# Mutational analysis of a minibinder against TsaE

A lone tyrosine is the only aromatic residue in this binding site, where it lies among leucines, prolines and many acidic side chains. The target is TsaE, a tRNA threonylcarbamoyladenosine biosynthesis protein from Tepidicaulis.

Target sequence: MMDEQVILPDMTGAYEAVLPDEAATRALGRALAGLVEPGDLIALWGDLGMGKSVLARALIQEAQRLAGGQVEDVPSPTFTLVQTYEAGGLSLAHFDLYRIGAPEEIYELGLDEALETGAALIEWPGRLEDLLPEERLDILIEERDKERAARLKGPARLIEGVRAALRQKRPAGEK

Starting minibinder: SEELRLVLAILRFFIRWNKRNLRKSGRPDPGLAASIAELEALRAELLRDESPETTRRIRARTREIVRGINAAAR

Co-folded model of the target and the binder:
Amino acid sequence: MMDEQVILPDMTGAYEAVLPDEAATRALGRALAGLVEPGDLIALWGDLGMGKSVLARALIQEAQRLAGGQVEDVPSPTFTLVQTYEAGGLSLAHFDLYRIGAPEEIYELGLDEALETGAALIEWPGRLEDLLPEERLDILIEERDKERAARLKGPARLIEGVRAALRQKRPAGEK
Amino acid sequence: SEELRLVLAILRFFIRWNKRNLRKSGRPDPGLAASIAELEALRAELLRDESPETTRRIRARTREIVRGINAAAR
């Protein structure tokens, strides 16, 4: 069912980060937590089990940790479609659109409000079809030859910030 | 009606979203400004005539405008 209707975004020229394990996926989420601002819309692409929820949870939990407040559990809102979290003055809305009835329904789930005071993380963004706003960050997590990788395309601010944050983990052997 | 509420929600979102994007860019974008104005006009028309016929027509036009905005942003 879900795999027949997935239309992937055009990732030409995307920045690629290898994700050798779950810790790398969490590190990507934490890098984004330090970068997101109100109005950021992050579309999380990939098949079931590729780590979309792991990335979203790491992002939200790190944003809450950085704000100094309660760090909550962040399950994917597969049945509720949306769950919202507060990280200081930043709102973080986590959408899972797998079960959404029609694309238009997201606009009654509080996406507008979430983007005014924070960021939105959207799993299964293909369910929005041509109503998915173009001004966004696309993150595609996929596996090739048993190697998982994330491809990121979107605002240069976010791409450059992630690249810088992941570069902090210098190759082994450097002095 | 359910369709009426959905179309009004889409109009509200894309008017506000694109106004925000226009302000953040800090530069003139007459094409985007015209699209926002048309969305505002469609919303005003729908609030004056909530019939299913008008709702369906405005839904279709709204999706067409959004598609055009997205294509221009690519």
């Amino acid at each position: 069912m879900m795999d027949e209707q997935v239309i992937l975004p055009d990732m030409t020229g995307a920045y690629e980060a290898v994700l050798p394990d779950e810790a790398a996926t969490r590190a990507l989420g934490r890098a984004l937590a330090g970068l997101v601002e109100p109005g950021d819309l992050i579309a999380l692409w990939g098949d079931l089990g590729m780590g979309k929820s792991v990335l979203a949870r790491a992002l939200i939990q790190e944003a809450q940790r950085l704000a100094g407040g309660q760090v909550e559990d962040v399950p994917s809102p597969t049945f509720t479609l949306v769950q919202t979290y507060e990280a200081g003055g930043l709102s973080l809305a986590h959408f899972d659109l797998y079960r959404i009835g029609a694309p238009e329904e997201i606009y009654e789930l509080g996406l507008d409000e979430a983007l005014e005071t924070g960021a939105a993380l959207i799993e299964w963004p293909g369910r929005l079809e041509d109503l998915l706003p173009e001004e966004r960050l696309d993150i595609l997590i996929e596996e090739r030859d048993k190697e998982r990788a994330a491809r990121l395309k979107g605002p240069a601010r976010l791409i450059e910030g992630v690249r810088a944050a992941l570069r902090q983990k210098r190759p082994a052997g450097e002095k | 009606s359910e369709e009426l509420r959905l179309v009004l929600a889409i109009l509200r979102f894309f008017i506000r979203w694109n106004k925000r994007n226009l302000r953040k860019s800090g530069r003139p974008d007459p094409g985007l400004a015209a699209s926002i104005a048309e969305l505002e006009a469609l919303r005003a028309e729908l609030l004056r005539d909530e019939s299913p016929e008008t709702t369906r027509r405005i839904r279709a036009r709204t999706r067409e405008i959004v598609r055009g905005i997205n294509a221009a942003a690519r």

All structures and changes in binding described here are computed, and none has been checked by experiment. The 74-residue binder meets the site with its first and third helices. Each round mutates the incumbent, the best design so far, and is judged against it. Pro38 and residues numbered above 100 belong to the target; all others named belong to the binder.

## Round 1: Phe14Trp

Phe14, in the first helix, rests against the target's Tyr107, Leu131 and Pro133. Replacing it with tryptophan is predicted to strengthen binding, and this design becomes the incumbent. Trp14 keeps those contacts and adds a hydrogen bond to Tyr107, probably because indole offers an NH donor as well as a broad nonpolar face.

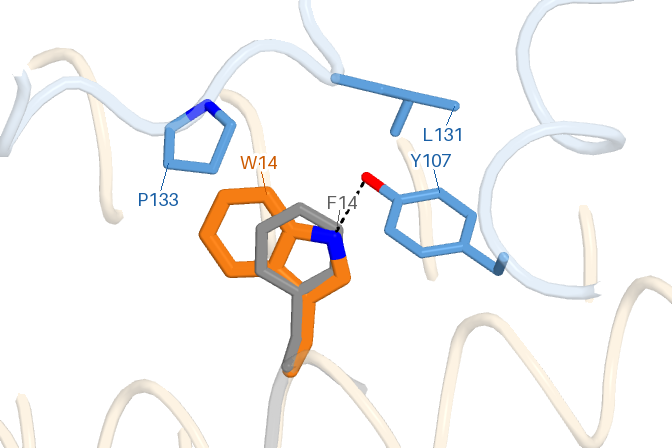
Phe14Trp beside Tyr107, Leu131 and Pro133, with the old side chain gray, the new one orange and target residues blue. The close-ups each come from a single predicted structure, whose polar contacts are dashed; a bond that most other predictions lack is treated as absent in the text.

## Round 2: Ala9Val and Arg63Ala

Ala9, in the first helix, touches Tyr107, while Arg63, in the third, lies against Leu131 and forms salt bridges with Glu104, Glu129 and Asp130. The double mutant ranks far lower. Val9 still meets Tyr107, but Ala63 has no lasting target contact, and Val66 loses Leu131. Removing a positive charge from these acidic surroundings is a plausible cause, though valine may contribute.

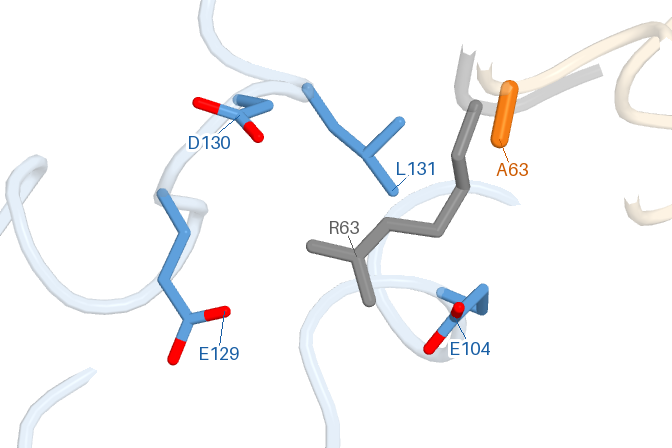
Arg63Ala with the target's Glu104, Glu129, Asp130 and Leu131.

## Round 3: Trp14His

Histidine replaces the tryptophan that hydrogen-bonds to Tyr107 and covers Tyr107, Leu131 and Pro133. The variant comes out far behind in the prediction. His14 retains the bond and packing with Tyr107, but its smaller ring loses Leu131 and Pro133, suggesting that nonpolar coverage matters.

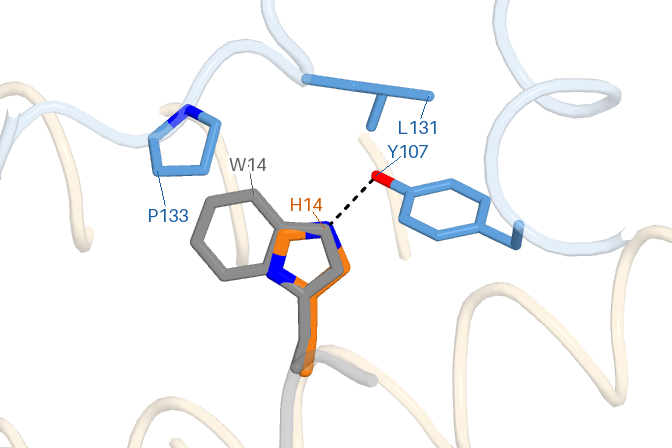
Trp14His with the target's Tyr107, Leu131 and Pro133.

## Round 4: Asn70Asp

Asn70, in the third helix, hydrogen-bonds to the backbone of Asp130, Leu132 and Glu134 and leans on Glu134. Aspartate here is expected to reduce affinity sharply. No reliable binding pose emerges. Although similar in shape, aspartate lacks the amide's hydrogen-bond donor and brings negative charge to an acidic loop, both likely drawbacks.

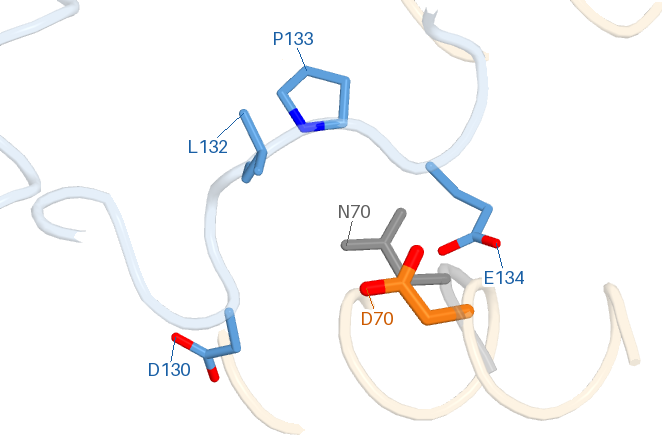
Asn70Asp beside the target loop from Asp130 to Glu134.

## Round 5: Phe13Leu and Asn70His

Phe13, in the first helix, nestles among Tyr107, Leu111, Asp112, Leu115 and Pro133, and Asn70 holds the loop backbone. With leucine and histidine in their places, the design is a much poorer predicted binder. It cannot be placed on the target with confidence. Leucine may underfill the hydrophobic patch, or histidine may fit the loop badly; the pairing cannot distinguish these.

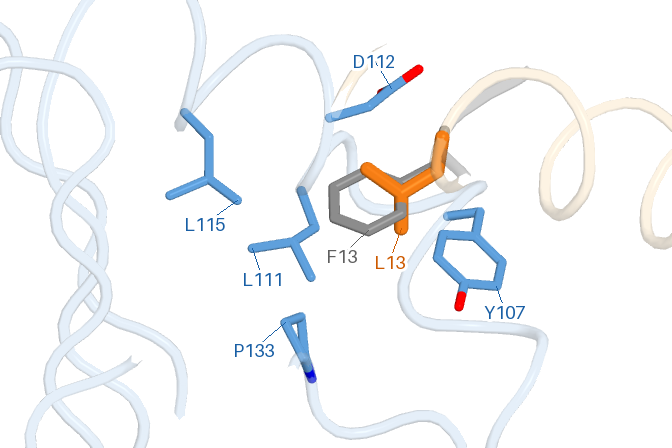
Phe13Leu with the target's Tyr107, Leu111, Asp112, Leu115 and Pro133.

## Round 6: Trp14Asn

Asparagine takes the place of the indole spanning Tyr107, Leu131 and Pro133. This mutation is predicted to weaken binding greatly. Asn14 still hydrogen-bonds to Tyr107 but gives up all the packing. As with histidine, the bond alone appears insufficient.

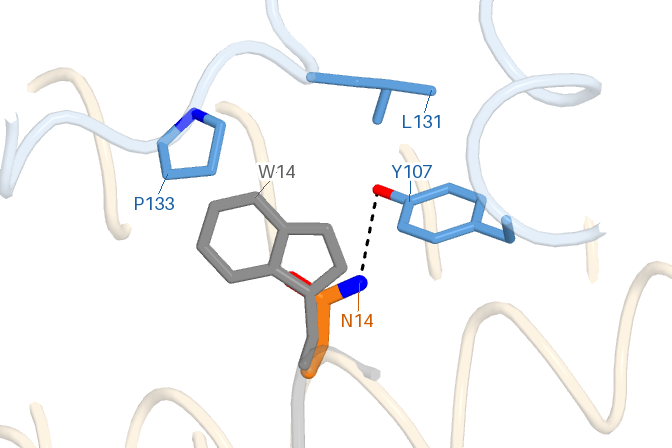
Trp14Asn with the target's Tyr107, Leu131 and Pro133.

## Round 7: Phe13Val

Valine is the sole change, replacing the ring that lies between Tyr107, Leu111, Asp112, Leu115 and Pro133. The design ranks far lower, with no dependable pose. Hydrophobicity by itself seems inadequate: a short, branched side chain probably cannot span this patch, and it also suits a helix less well.

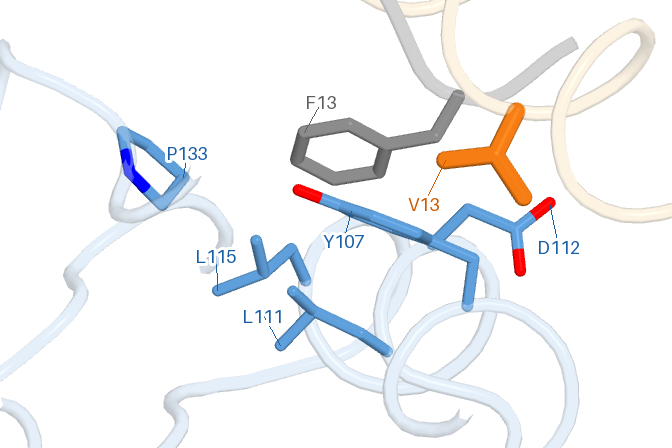
Phe13Val with the target's Tyr107, Leu111, Asp112, Leu115 and Pro133.

## Round 8: Trp14Gln and Ala71Arg

Glutamine replaces Trp14 at Tyr107, Leu131 and Pro133, and arginine replaces Ala71, a third-helix residue with no persistent target contact. The pair comes out far behind in the prediction. The binding arrangement is uncertain. Loss of the indole would fit the earlier results at position 14, but an effect of Arg71 cannot be excluded.

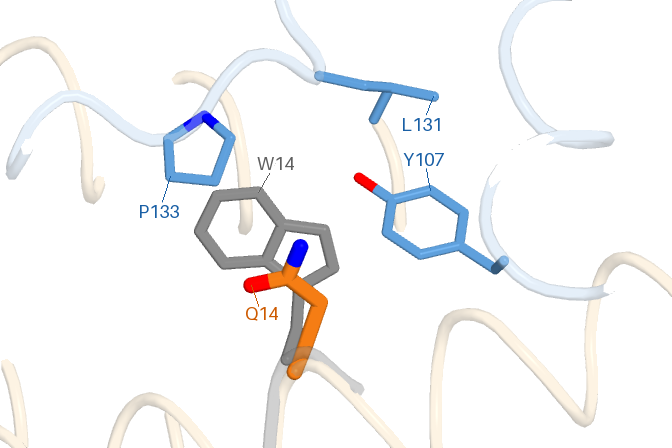
Trp14Gln, overlaid on the earlier design's pose, with the target's Tyr107, Leu131 and Pro133.

## Round 9: Arg16Tyr and Asn21Thr

In the first helix, Arg16 forms salt bridges with Asp112 and Glu116, while Asn21 only grazes Glu135. Together, tyrosine and threonine are expected to enhance affinity, and both pass into the new incumbent.

Tyr16 lies against Asp112 and Glu116, and Thr21 remains peripheral. Elsewhere, Ala9 reaches Glu108, Arg12 hydrogen-bonds to the Tyr107 backbone, and Arg20 pairs with Glu135, while Trp14 loses Leu131. Ring packing and a small shift of the helix may outweigh the lost salt bridges, but neither mutation can be credited alone.

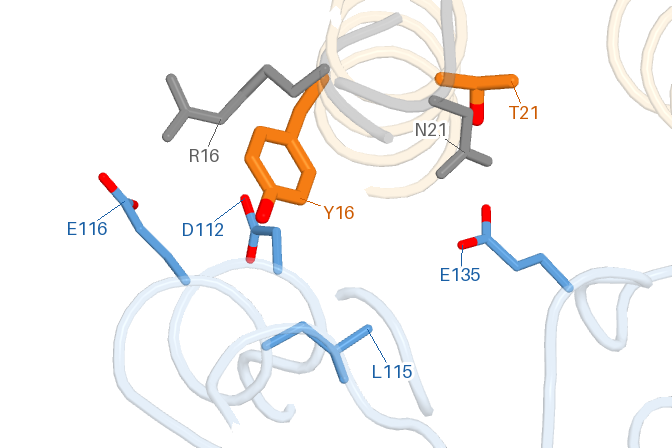
Arg16Tyr and Asn21Thr with the target's Asp112, Leu115, Glu116 and Glu135.

## Round 10: Phe13Arg and Asn70Phe

Arginine replaces Phe13 in the patch around Leu111 and Leu115, and phenylalanine replaces Asn70 at the backbone of Asp130, Leu132 and Glu134. The result is a far poorer predicted binder, lacking a trustworthy pose. Either change could be responsible, since one puts charge on a largely nonpolar surface and the other removes a hydrogen-bonding amide.

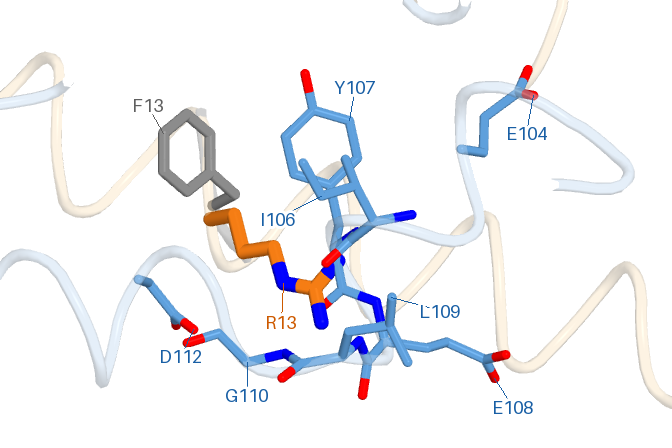
Phe13Arg, overlaid on the earlier design's pose, near target residues including Glu104, Tyr107, Glu108 and Asp112.

## Round 11: Leu6Val

Leu6, early in the first helix, lies across Glu104, Glu105 and Glu108. Shortening it to valine is predicted to weaken binding. Val6 gains a backbone hydrogen bond with Glu108 but no longer touches Glu105, and Ala9 loses Glu108. Leucine's greater reach probably covers the glutamates' nonpolar stems better.

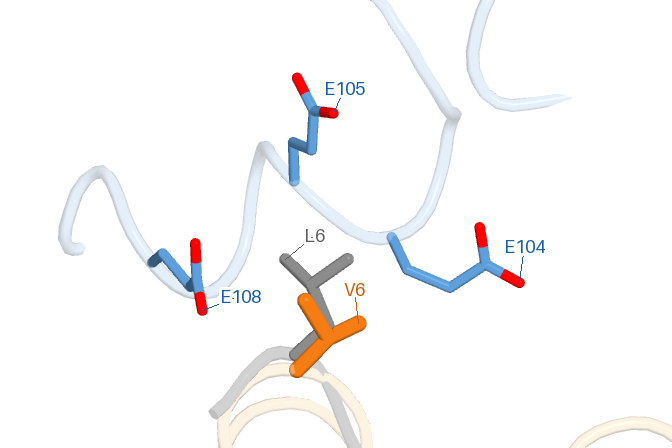
Leu6Val with the target's Glu104, Glu105 and Glu108.

## Round 12: Arg59Tyr

Arg59, in the third helix, forms a salt bridge with Glu104. The tyrosine variant ranks lower. Tyr59 hydrogen-bonds to Glu104, but Arg63 also loses its bridge to that residue. A neutral hydroxyl seems a weak substitute for positive charge here.

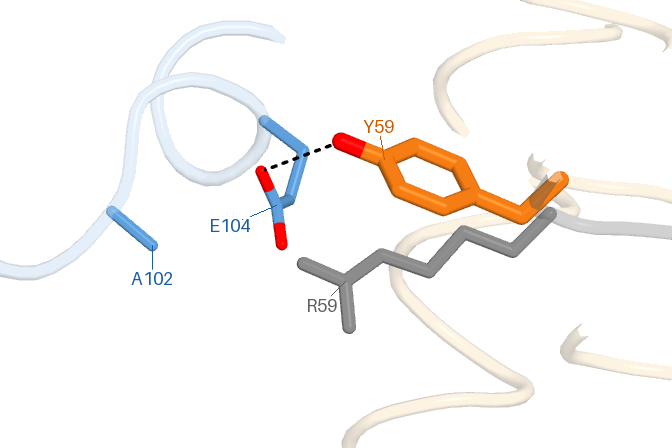
Arg59Tyr with the target's Ala102 and Glu104.

## Round 13: Arg59Met and Arg67His

Arg59 pairs with Glu104, and Arg67, farther along the same helix, packs and pairs with Asp130. Methionine and histidine together are expected to reduce affinity. Each merely brushes its former partner, and Arg63 loses Glu129, Asp130 and Leu131. Diminished charge complementarity is the likely explanation, though the two mutations' shares are unknown.

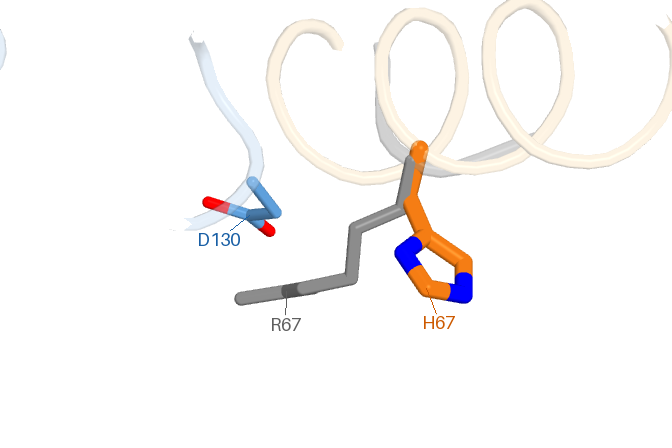
Arg67His with the target's Asp130.

## Round 14: Trp17Met

Trp17, in the first helix, covers Leu115, Pro133 and Glu135. With methionine, the design comes out far behind in the prediction. Met17 keeps Leu115 and Pro133 and trades Glu135 for Leu111 and Asp112, while Leu6 loses Glu105 and Ala9 loses Glu108. These contacts hardly explain so large a drop; the rigid indole may seat the helix better than a flexible chain.

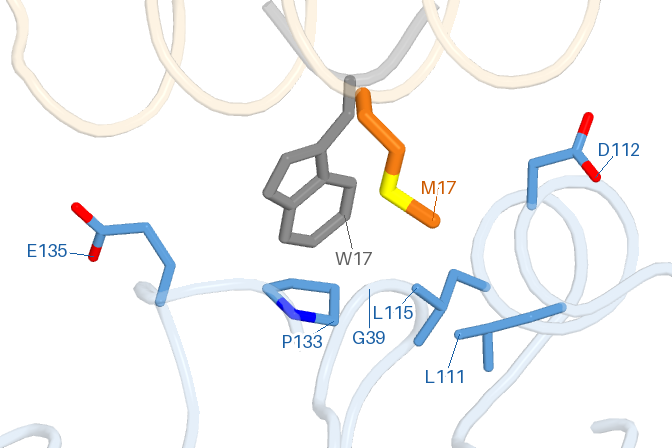
Trp17Met with target residues including Leu111, Asp112, Leu115, Pro133 and Glu135.

## Round 15: Ile10Ala

Ile10, in the first helix, sits against Glu104 and Tyr107. Trimming it to alanine gives a better predicted binder, which becomes the incumbent. Ala10 touches the same residues and Tyr16 gains a hydrogen bond to Glu116, although Arg20 loses its bridge to Glu135 and Arg63 those to Glu129 and Asp130. The contacts give no clear reason for the gain; alanine may relieve crowding or stabilize the helix.

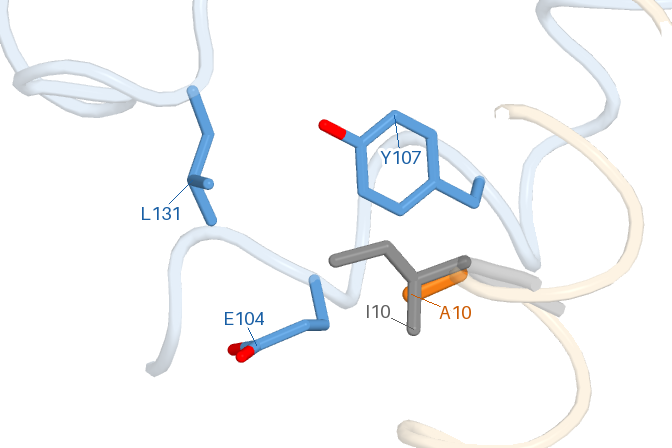
Ile10Ala with the target's Glu104, Tyr107 and Leu131.

## Round 16: Trp14Phe

Trp14, now hydrogen-bonded to Tyr107 and packed against Tyr107 and Pro133, reverts to phenylalanine. The reversion ranks far lower. Phe14 touches Tyr107 and Leu131 but lacks both the hydrogen bond and the Pro133 contact. Only tryptophan has supplied the two together, which probably explains its advantage.

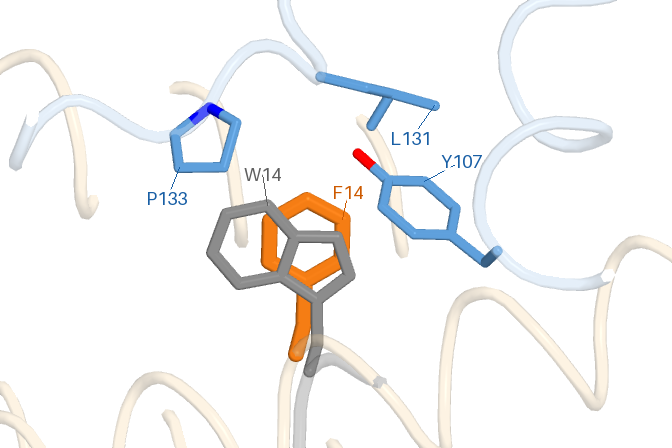
Trp14Phe with the target's Tyr107, Leu131 and Pro133.

## The resulting design and the preferences of the site

The best design overall is that of round 15, carrying Ile10Ala, Phe14Trp, Arg16Tyr and Asn21Thr. It ranks far higher than the starting design, and its interface is predicted with confidence.

Final sequence: SEELRLVLAALRFWIYWNKRTLRKSGRPDPGLAASIAELEALRAELLRDESPETTRRIRARTREIVRGINAAAR

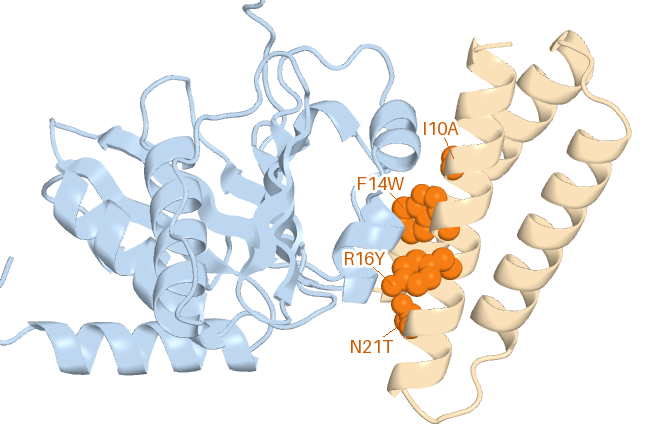
The final complex, with the target pale blue, the binder pale orange and side chains that differ from the start shown as orange spheres.

The predictions favor an aromatic core on the binder's first helix: Phe13 over Tyr107, Leu111, Leu115 and Pro133, Trp14 packing against and hydrogen-bonding to Tyr107, and Trp17 over Leu115 and Pro133. Nearby, they prefer small alanine to isoleucine at position 10, and leucine to valine at position 6. Tyr16 against Asp112 and Glu116 is favored in combination with Thr21.

On the third helix, they favor the neutral amide of Asn70 against the loop backbone and positive charge at position 59, facing Glu104. Arg63 and Arg67 also appear worth keeping, though each was changed only alongside another residue. The predictions argue against shrinking the core aromatics, trading their packing for a hydrogen bond alone, removing the arginines around Glu104 and Asp130, or placing negative charge at position 70.